Scientist: The starting design is a nanobody against a DUF370 domain-containing protein from Bacillota.

The target sequence is: MFIHLSNNESVSEKNIVGIFNLETASMQSDTREFLKQKQKELRTVSLGDDIPEAFVLCDDEYAETVYFTCISAKALAKRGQKAL

The nanobody sequence is: QVQLVESGGGVVQTGDSLMLSCTVSGHTSGIGGAGWFRQTPRKQREFVAAIRLSDGSAIYGNSVKGRFTVSRDNAKNMVYLRMNSLKPEDTAVYFCAVSDTSNIGPNFYYLADYWGQGTQVTVSS

Computed backbone of the complex, before any changes:
Amino acid sequence: MFIHLSNNESVSEKNIVGIFNLETASMQSDTREFLKQKQKELRTVSLGDDIPEAFVLCDDEYAETVYFTCISAKALAKRGQKAL
Amino acid sequence: QVQLVESGGGVVQTGDSLMLSCTVSGHTSGIGGAGWFRQTPRKQREFVAAIRLSDGSAIYGNSVKGRFTVSRDNAKNMVYLRMNSLKPEDTAVYFCAVSDTSNIGPNFYYLADYWGQGTQVTVSS
């Protein structure tokens, strides 16, 4: 089952490790350093043109990828529930 | 430590141009990217622009594309925002921010290491 992170981007629900609110999660320095490291590794995807609301951590067979989305963490979590 | 001071804000009329400056001082050798963000009177935060300091490449928010230009002068440790064709909707406090990452984009908001205190821009109709 796939969850839409934007109009043109979907991820398999099975690959989702977590869905995080950026404002609250980024208050932790460990989280900011993690996100900077993923950007340095070219393992981030920005979905949208404005300040994102959430990031989705995915772990597929080959690598971790972080998706920045303007869809809230709460709305994304509801999409996962509906896909069940 | 790094300090940022924005300047150039003020009250202007619809259609005017304005240039904001961000002076970056202190230990600046590790800074890779800079950005401009704004907070409107309704307290909504928006991405305006970001620039990679090494090569000057830039990304813009949709509401400002074609009207605003971000630039930098690395010799002077300055980052600029040229704002043309100003509208009342551009009324906001404008903040500059910097980070050690060279990967720029709207998520820079959460990755910035240092922020300025902001400068007010007010556009009258």

How does it sit?

Colleague: Every structure and outcome here is computed, by scoring modelled interfaces, rather than measured. Numbering runs sequentially along each chain, without an antibody scheme. The nanobody's CDR3 loop makes most of the contacts, reaching from target Leu22 across the helix bearing Lys36 and Gln39 to the loop spanning Asp49 to Pro52. Nanobody framework residues Phe37, Phe47 and Asn62 also meet that target loop.

Scientist: What about p.Ser99Pro + p.Asn103Asp in CDR3? Ser99 grazes target Lys36, while Asn103 packs and hydrogen-bonds with target Gln39.

Colleague: Predicted affinity is lower. Pro99 makes no lasting contact, and Asp103 keeps a hydrogen bond to Gln39 but loses those involving backbone. That loss or proline's rigidity could be responsible.

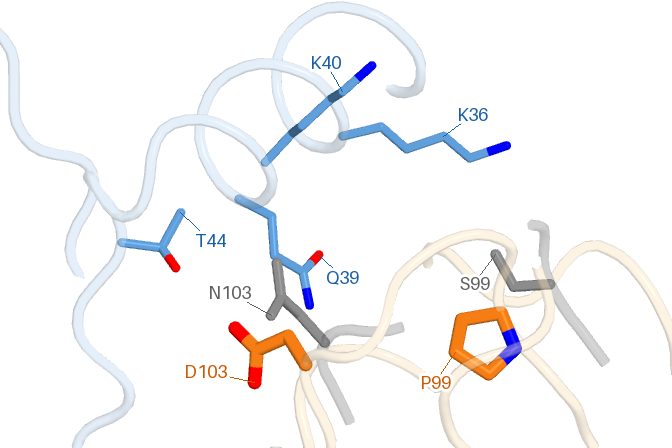
Mutations p.Ser99Pro + p.Asn103Asp near target Lys36 and Gln39, with old side chains gray, new ones orange and target residues blue. These views use one predicted model apiece and draw its polar contacts as dashes; some don't hold up in repeat predictions, and the text doesn't count them.

Scientist: And p.Tyr109Leu + p.Leu111Phe? Tyr109 rests on target Ile51, and Leu111 on target Leu35 and Lys36.

Colleague: This design ranks lower. Leu109 still meets Ile51, and Phe111 adds target Gln39 and Phe68. However, nanobody Phe47 stops packing on target Asp50 and Asn103 loses a backbone hydrogen bond, suggesting that the new shapes disturb the surrounding fit.

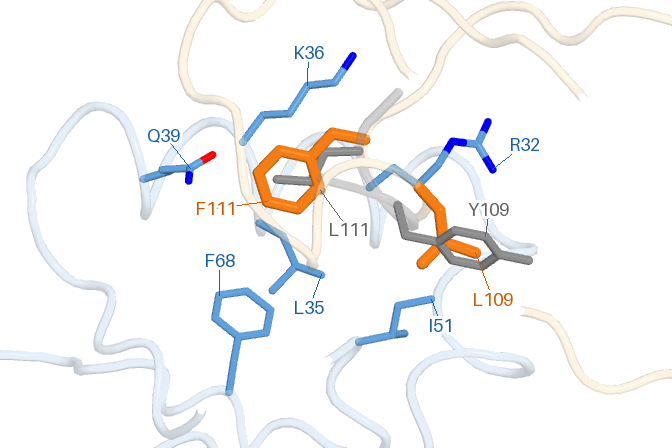
Mutations p.Tyr109Leu + p.Leu111Phe beside target Leu35, Lys36 and Ile51.

Scientist: Take p.Asn103His + p.Leu111Tyr, replacing those contacts with target Gln39 and with Leu35 and Lys36.

Colleague: Predicted affinity is essentially unchanged, so the parent sequence stays. His103 hydrogen-bonds to Gln39 without the backbone bonds, Tyr111 adds packing there, and nanobody Asn107 gains a hydrogen bond to target Ser46. Gains and losses may cancel.

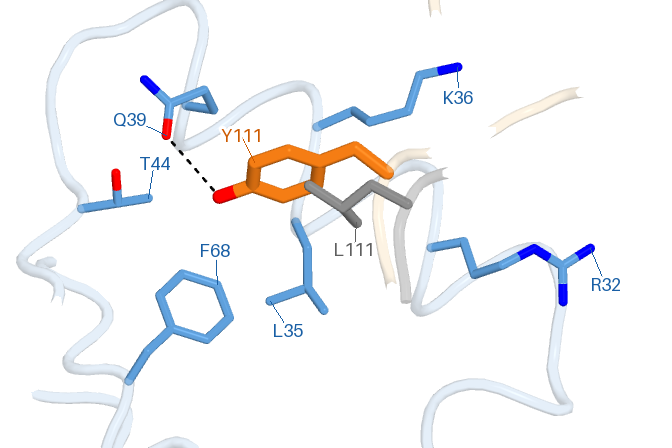
Mutation p.Leu111Tyr near target Leu35, Lys36 and Gln39.

Scientist: How does p.Pro106Leu + p.Tyr110Leu fare? Pro106 lies against target Asp49 and Asp50. Tyr110 touches target Leu22, Glu23, Ser26, Ile51 and Pro52, and hydrogen-bonds to the Pro52 backbone.

Colleague: It is far inferior by the score, with no reliable placement on the target. Leucine offers neither tyrosine's broad ring and hydroxyl nor proline's backbone constraint, so either mutation could matter.

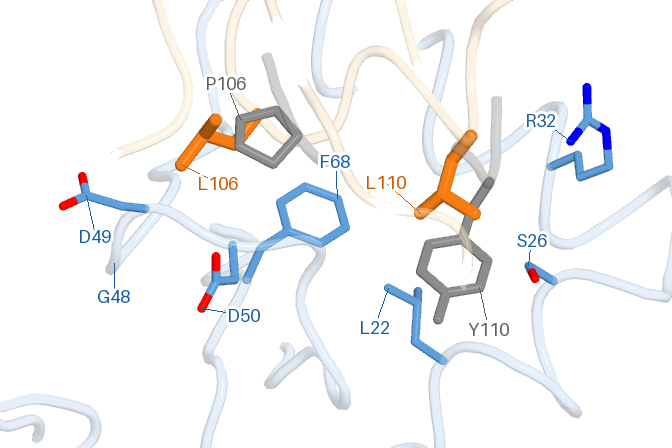
Mutations p.Pro106Leu + p.Tyr110Leu near target Leu22, Ser26, Asp49 and Asp50.

Scientist: What of p.Ser99Glu + p.Tyr109Asn, at the residues brushing target Lys36 and resting on target Ile51?

Colleague: Predicted affinity is much lower, and the binding arrangement is uncertain. Polar asparagine is probably a poor partner for hydrophobic Ile51, though the added charge may contribute.

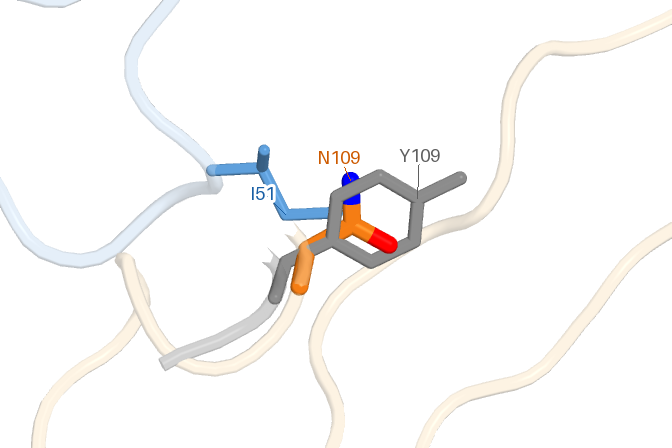
Mutation p.Tyr109Asn beside target Ile51.

Scientist: Consider p.Tyr109Gly + p.Tyr110Ala. Both tyrosines touch target Ile51, and Tyr110 spans Leu22 to Pro52.

Colleague: That ranks lower. Gly109 has no stable contact, and Ala110 retains only Leu22. Nanobody Phe47 shifts from target Asp50 to Ile51, and Asp113 gains a salt bridge with target Arg32. This rearrangement apparently cannot replace the two rings.

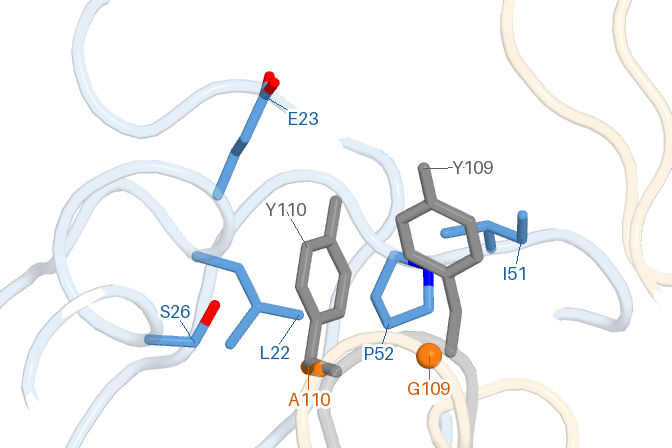
Mutations p.Tyr109Gly + p.Tyr110Ala facing target Leu22, Ile51 and Pro52.

Scientist: What happens with p.Asn103Val + p.Asn107Trp? Asn103 hydrogen-bonds to target Gln39, and Asn107 sits against target Pro52 and Phe68.

Colleague: Predicted affinity is higher, making this the parent sequence. Val103 keeps only packing on Gln39, while Trp107 covers Gln39, Pro52 and Phe68. Nanobody Leu111 also reaches target Arg32. A large ring plausibly suits the hydrophobic proline and phenylalanine, though neither mutation is assessed alone.

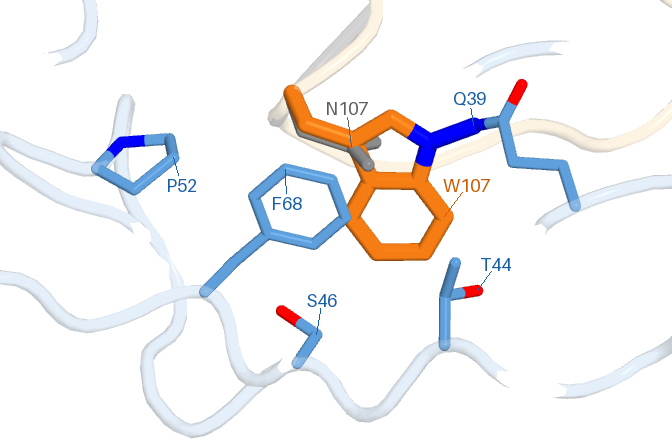
Mutation p.Asn107Trp among target Gln39, Pro52 and Phe68.

Scientist: And p.Phe108Leu alone? Phe108 has no persistent contact with the target.

Colleague: It ranks higher and is carried forward. Leu108 has no persistent contact either, so the contacts don't explain the gain.

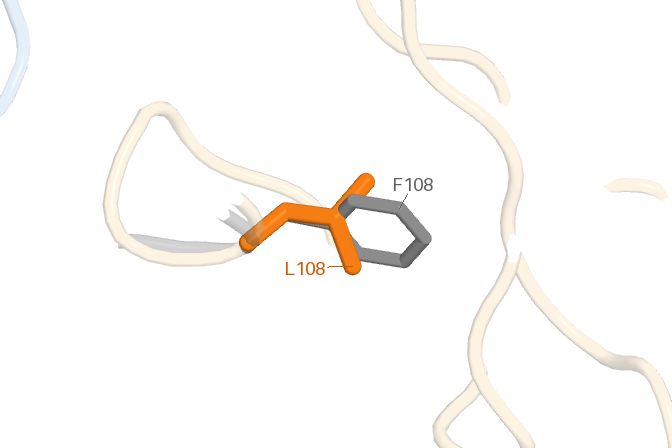
Mutation p.Phe108Leu, with no target residue near enough to draw.

Scientist: How about p.Tyr109Ser + p.Tyr110Asn, replacing the rings on target Ile51 and the patch around Leu22 and Pro52?

Colleague: The design ranks far below the parent sequence and has no dependable pose. Small polar side chains presumably cover this largely hydrophobic surface poorly.

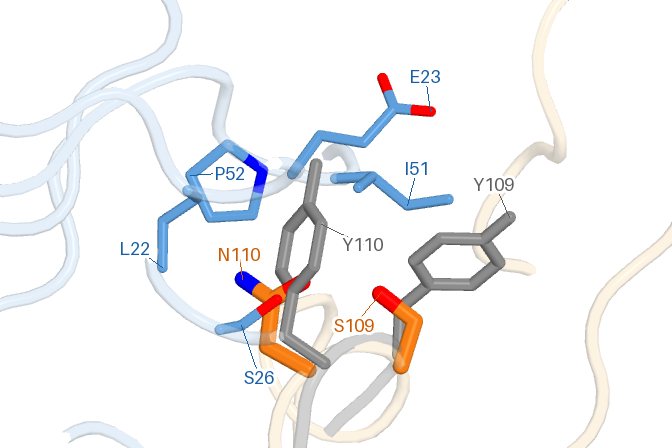
Mutations p.Tyr109Ser + p.Tyr110Asn laid onto the parent sequence's pose, near target Leu22, Ile51 and Pro52.

Scientist: Then p.Ser99Lys + p.Tyr110Arg? Ser99 only skims target Lys36, while Tyr110 fills that same patch.

Colleague: Predicted affinity is much lower, without a trustworthy arrangement. Flexible, charged arginine may be a poor substitute for the ring, and Lys99 could repel Lys36.

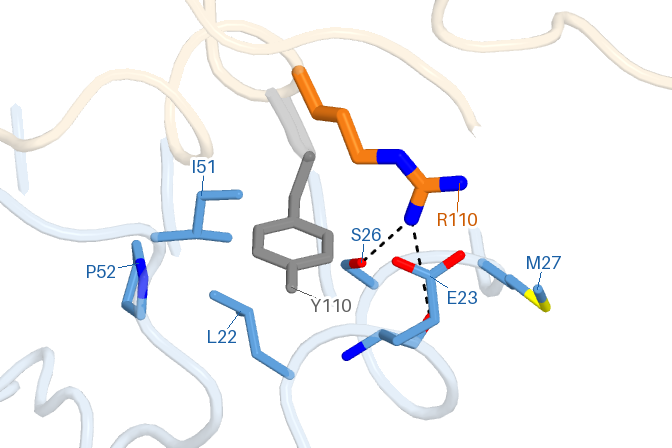
Mutation p.Tyr110Arg near target Leu22, Glu23, Ile51 and Pro52.

Scientist: What does p.Pro106Arg + p.Ala112Ile do? Pro106 now touches target Asp50, and Ala112 makes no regular contact.

Colleague: By the score, it is greatly inferior. Arg106 packs against target Asp49 and Asp50 and hydrogen-bonds to the Asp49 backbone, but forms no salt bridge. Ile112 stays off the target. Nanobody Phe47, Trp107 and Leu111 all lose or exchange partners, hinting at an altered loop shape.

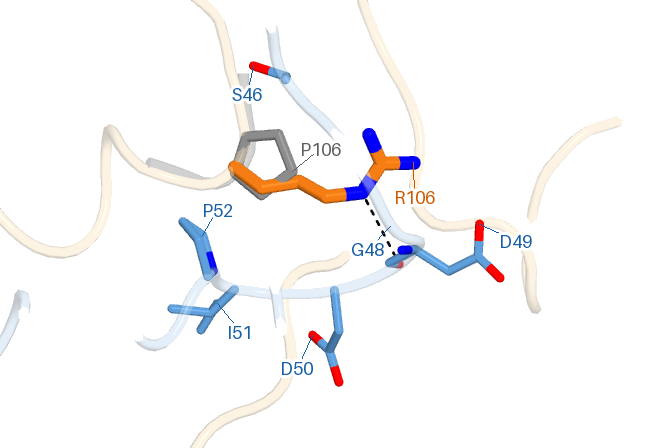
Mutation p.Pro106Arg beside target Asp49 and Asp50.

Scientist: Take p.Asp100Glu + p.Tyr110Thr. Asp100 forms a salt bridge with target Lys36, and Tyr110 lies across Leu22, Ile51 and Pro52.

Colleague: It ranks much lower, and no convincing pose emerges. Glutamate preserves the charge, so I suspect threonine's short reach, although the longer acid could also interfere.

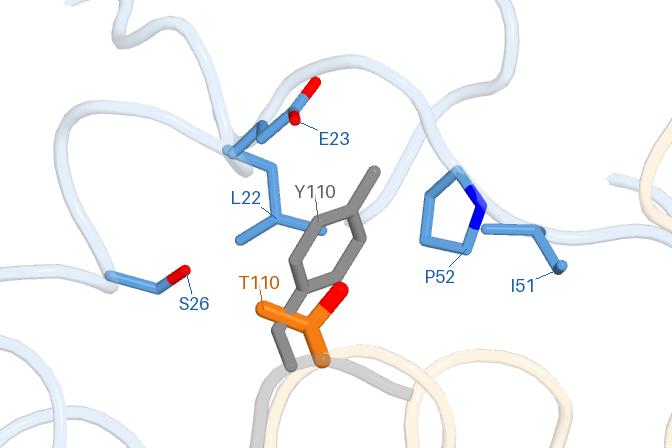
Mutation p.Tyr110Thr facing target Leu22, Ile51 and Pro52.

Scientist: And p.Ser99Tyr + p.Leu111Glu? Ser99 grazes target Lys36, and Leu111 lies along target Arg32, Leu35 and Lys36.

Colleague: Predicted affinity is far lower. Tyr99 finds no stable partner, and Glu111 keeps only packing on Arg32. Despite its positive charges, this helix seems to prefer a nonpolar neighbour for Leu35 and the carbon chains of arginine and lysine.

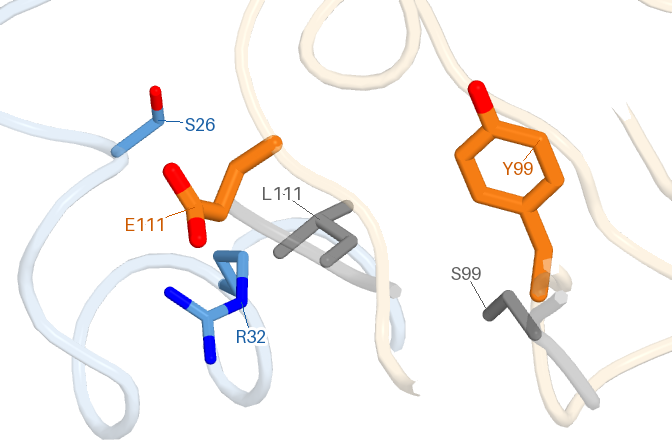
Mutations p.Ser99Tyr + p.Leu111Glu near target Ser26 and Arg32, with the old nanobody laid onto the new pose.

Scientist: What about p.Asp100Val + p.Val103Phe? Asp100 has its salt bridge to target Lys36, and Val103 now only brushes target Gln39.

Colleague: This is superior by the score and becomes the parent sequence. Val100 has no lasting contact and nanobody Trp107 loses its packing on target Ser46, but Phe103 spreads over target Gln39, Lys40 and Leu42. That broader coverage may outweigh the salt bridge, which nanobody Asp113 also supplies to Lys36.

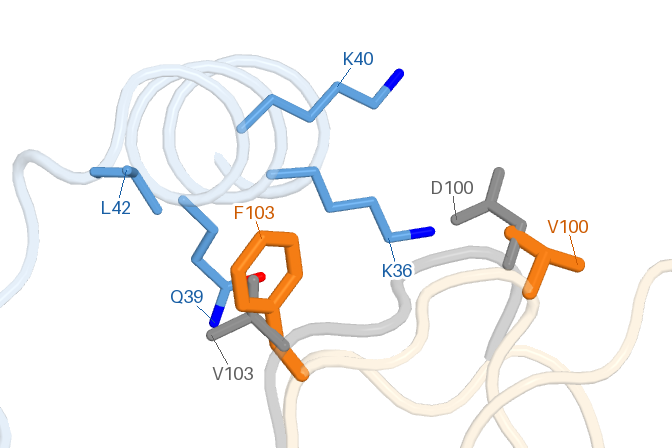
Mutations p.Asp100Val + p.Val103Phe near target Lys36, Gln39, Lys40 and Leu42.

Scientist: Consider p.Phe103Asn + p.Pro106Leu. Phe103 covers those three target residues, and Pro106 meets target Asp50.

Colleague: The design ranks far lower and sits differently. Asn103 hydrogen-bonds to target Ser46, while Leu106 moves to target Pro52 and Phe68. Losing both ring coverage and proline's constraint may let the loop slip.

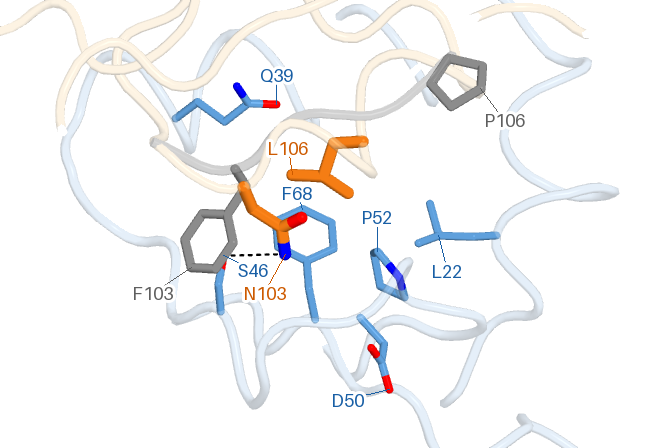
Mutations p.Phe103Asn + p.Pro106Leu near target Ser46, Pro52 and Phe68, with the old nanobody laid onto the new pose.

Scientist: And p.Tyr110Phe + p.Asp113Thr? Tyr110 packs broadly and hydrogen-bonds to the target's Pro52 backbone, while Asp113 pairs with target Lys36.

Colleague: Predicted affinity is much lower. Phe110 keeps the packing but lacks the hydrogen bond, and Thr113 hardly reaches Lys36, removing its remaining salt bridge. Either polar link, or both, could account for the drop.

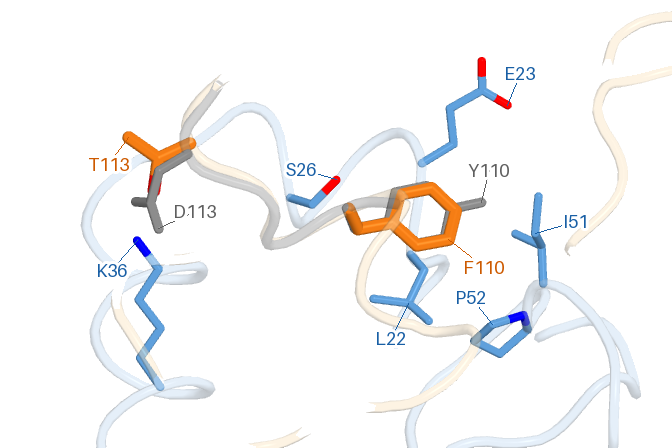
Mutations p.Tyr110Phe + p.Asp113Thr near target Leu22, Lys36 and Pro52.

Scientist: Which design comes out best overall?

Colleague: The one carrying p.Asp100Val + p.Asn103Phe + p.Asn107Trp + p.Phe108Leu. It ranks far above the start, with a moderately confident predicted interface that also includes a salt bridge from nanobody Arg45 to target Glu23.

Its sequence is: QVQLVESGGGVVQTGDSLMLSCTVSGHTSGIGGAGWFRQTPRKQREFVAAIRLSDGSAIYGNSVKGRFTVSRDNAKNMVYLRMNSLKPEDTAVYFCAVSVTSFIGPWLYYLADYWGQGTQVTVSS

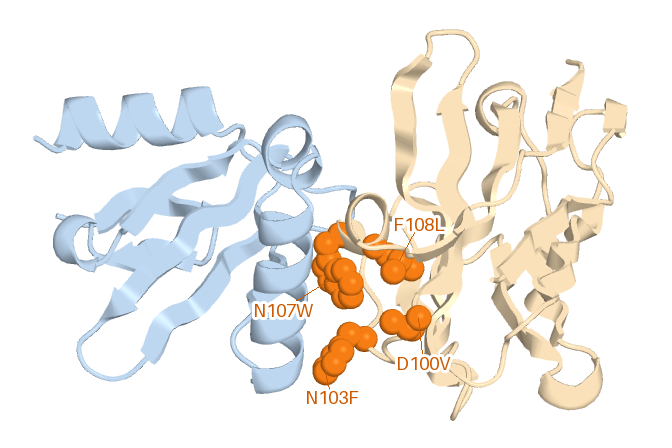
The whole final complex, with the target pale blue, the nanobody pale orange and side chains that differ from the start as orange spheres.

Scientist: So what does this target want from a binder?

Colleague: The predictions favor broad aromatic coverage with a few polar anchors. That means nanobody Phe103 over target Gln39, Lys40 and Leu42, Trp107 over Pro52 and Phe68, Tyr109 on Ile51, and Tyr110 spanning Leu22 to Pro52 with its hydrogen bond. They also favor proline at 106, leucine at 108, a largely nonpolar residue at 111, an acid at 113 for target Lys36, and intact framework contacts with the target's Asp49 to Ile51 loop.

They argue against shrinking the tyrosines, placing a charge at 111, or replacing Ser99 or Pro106. Those warnings all come from paired mutations, so each position's share remains uncertain.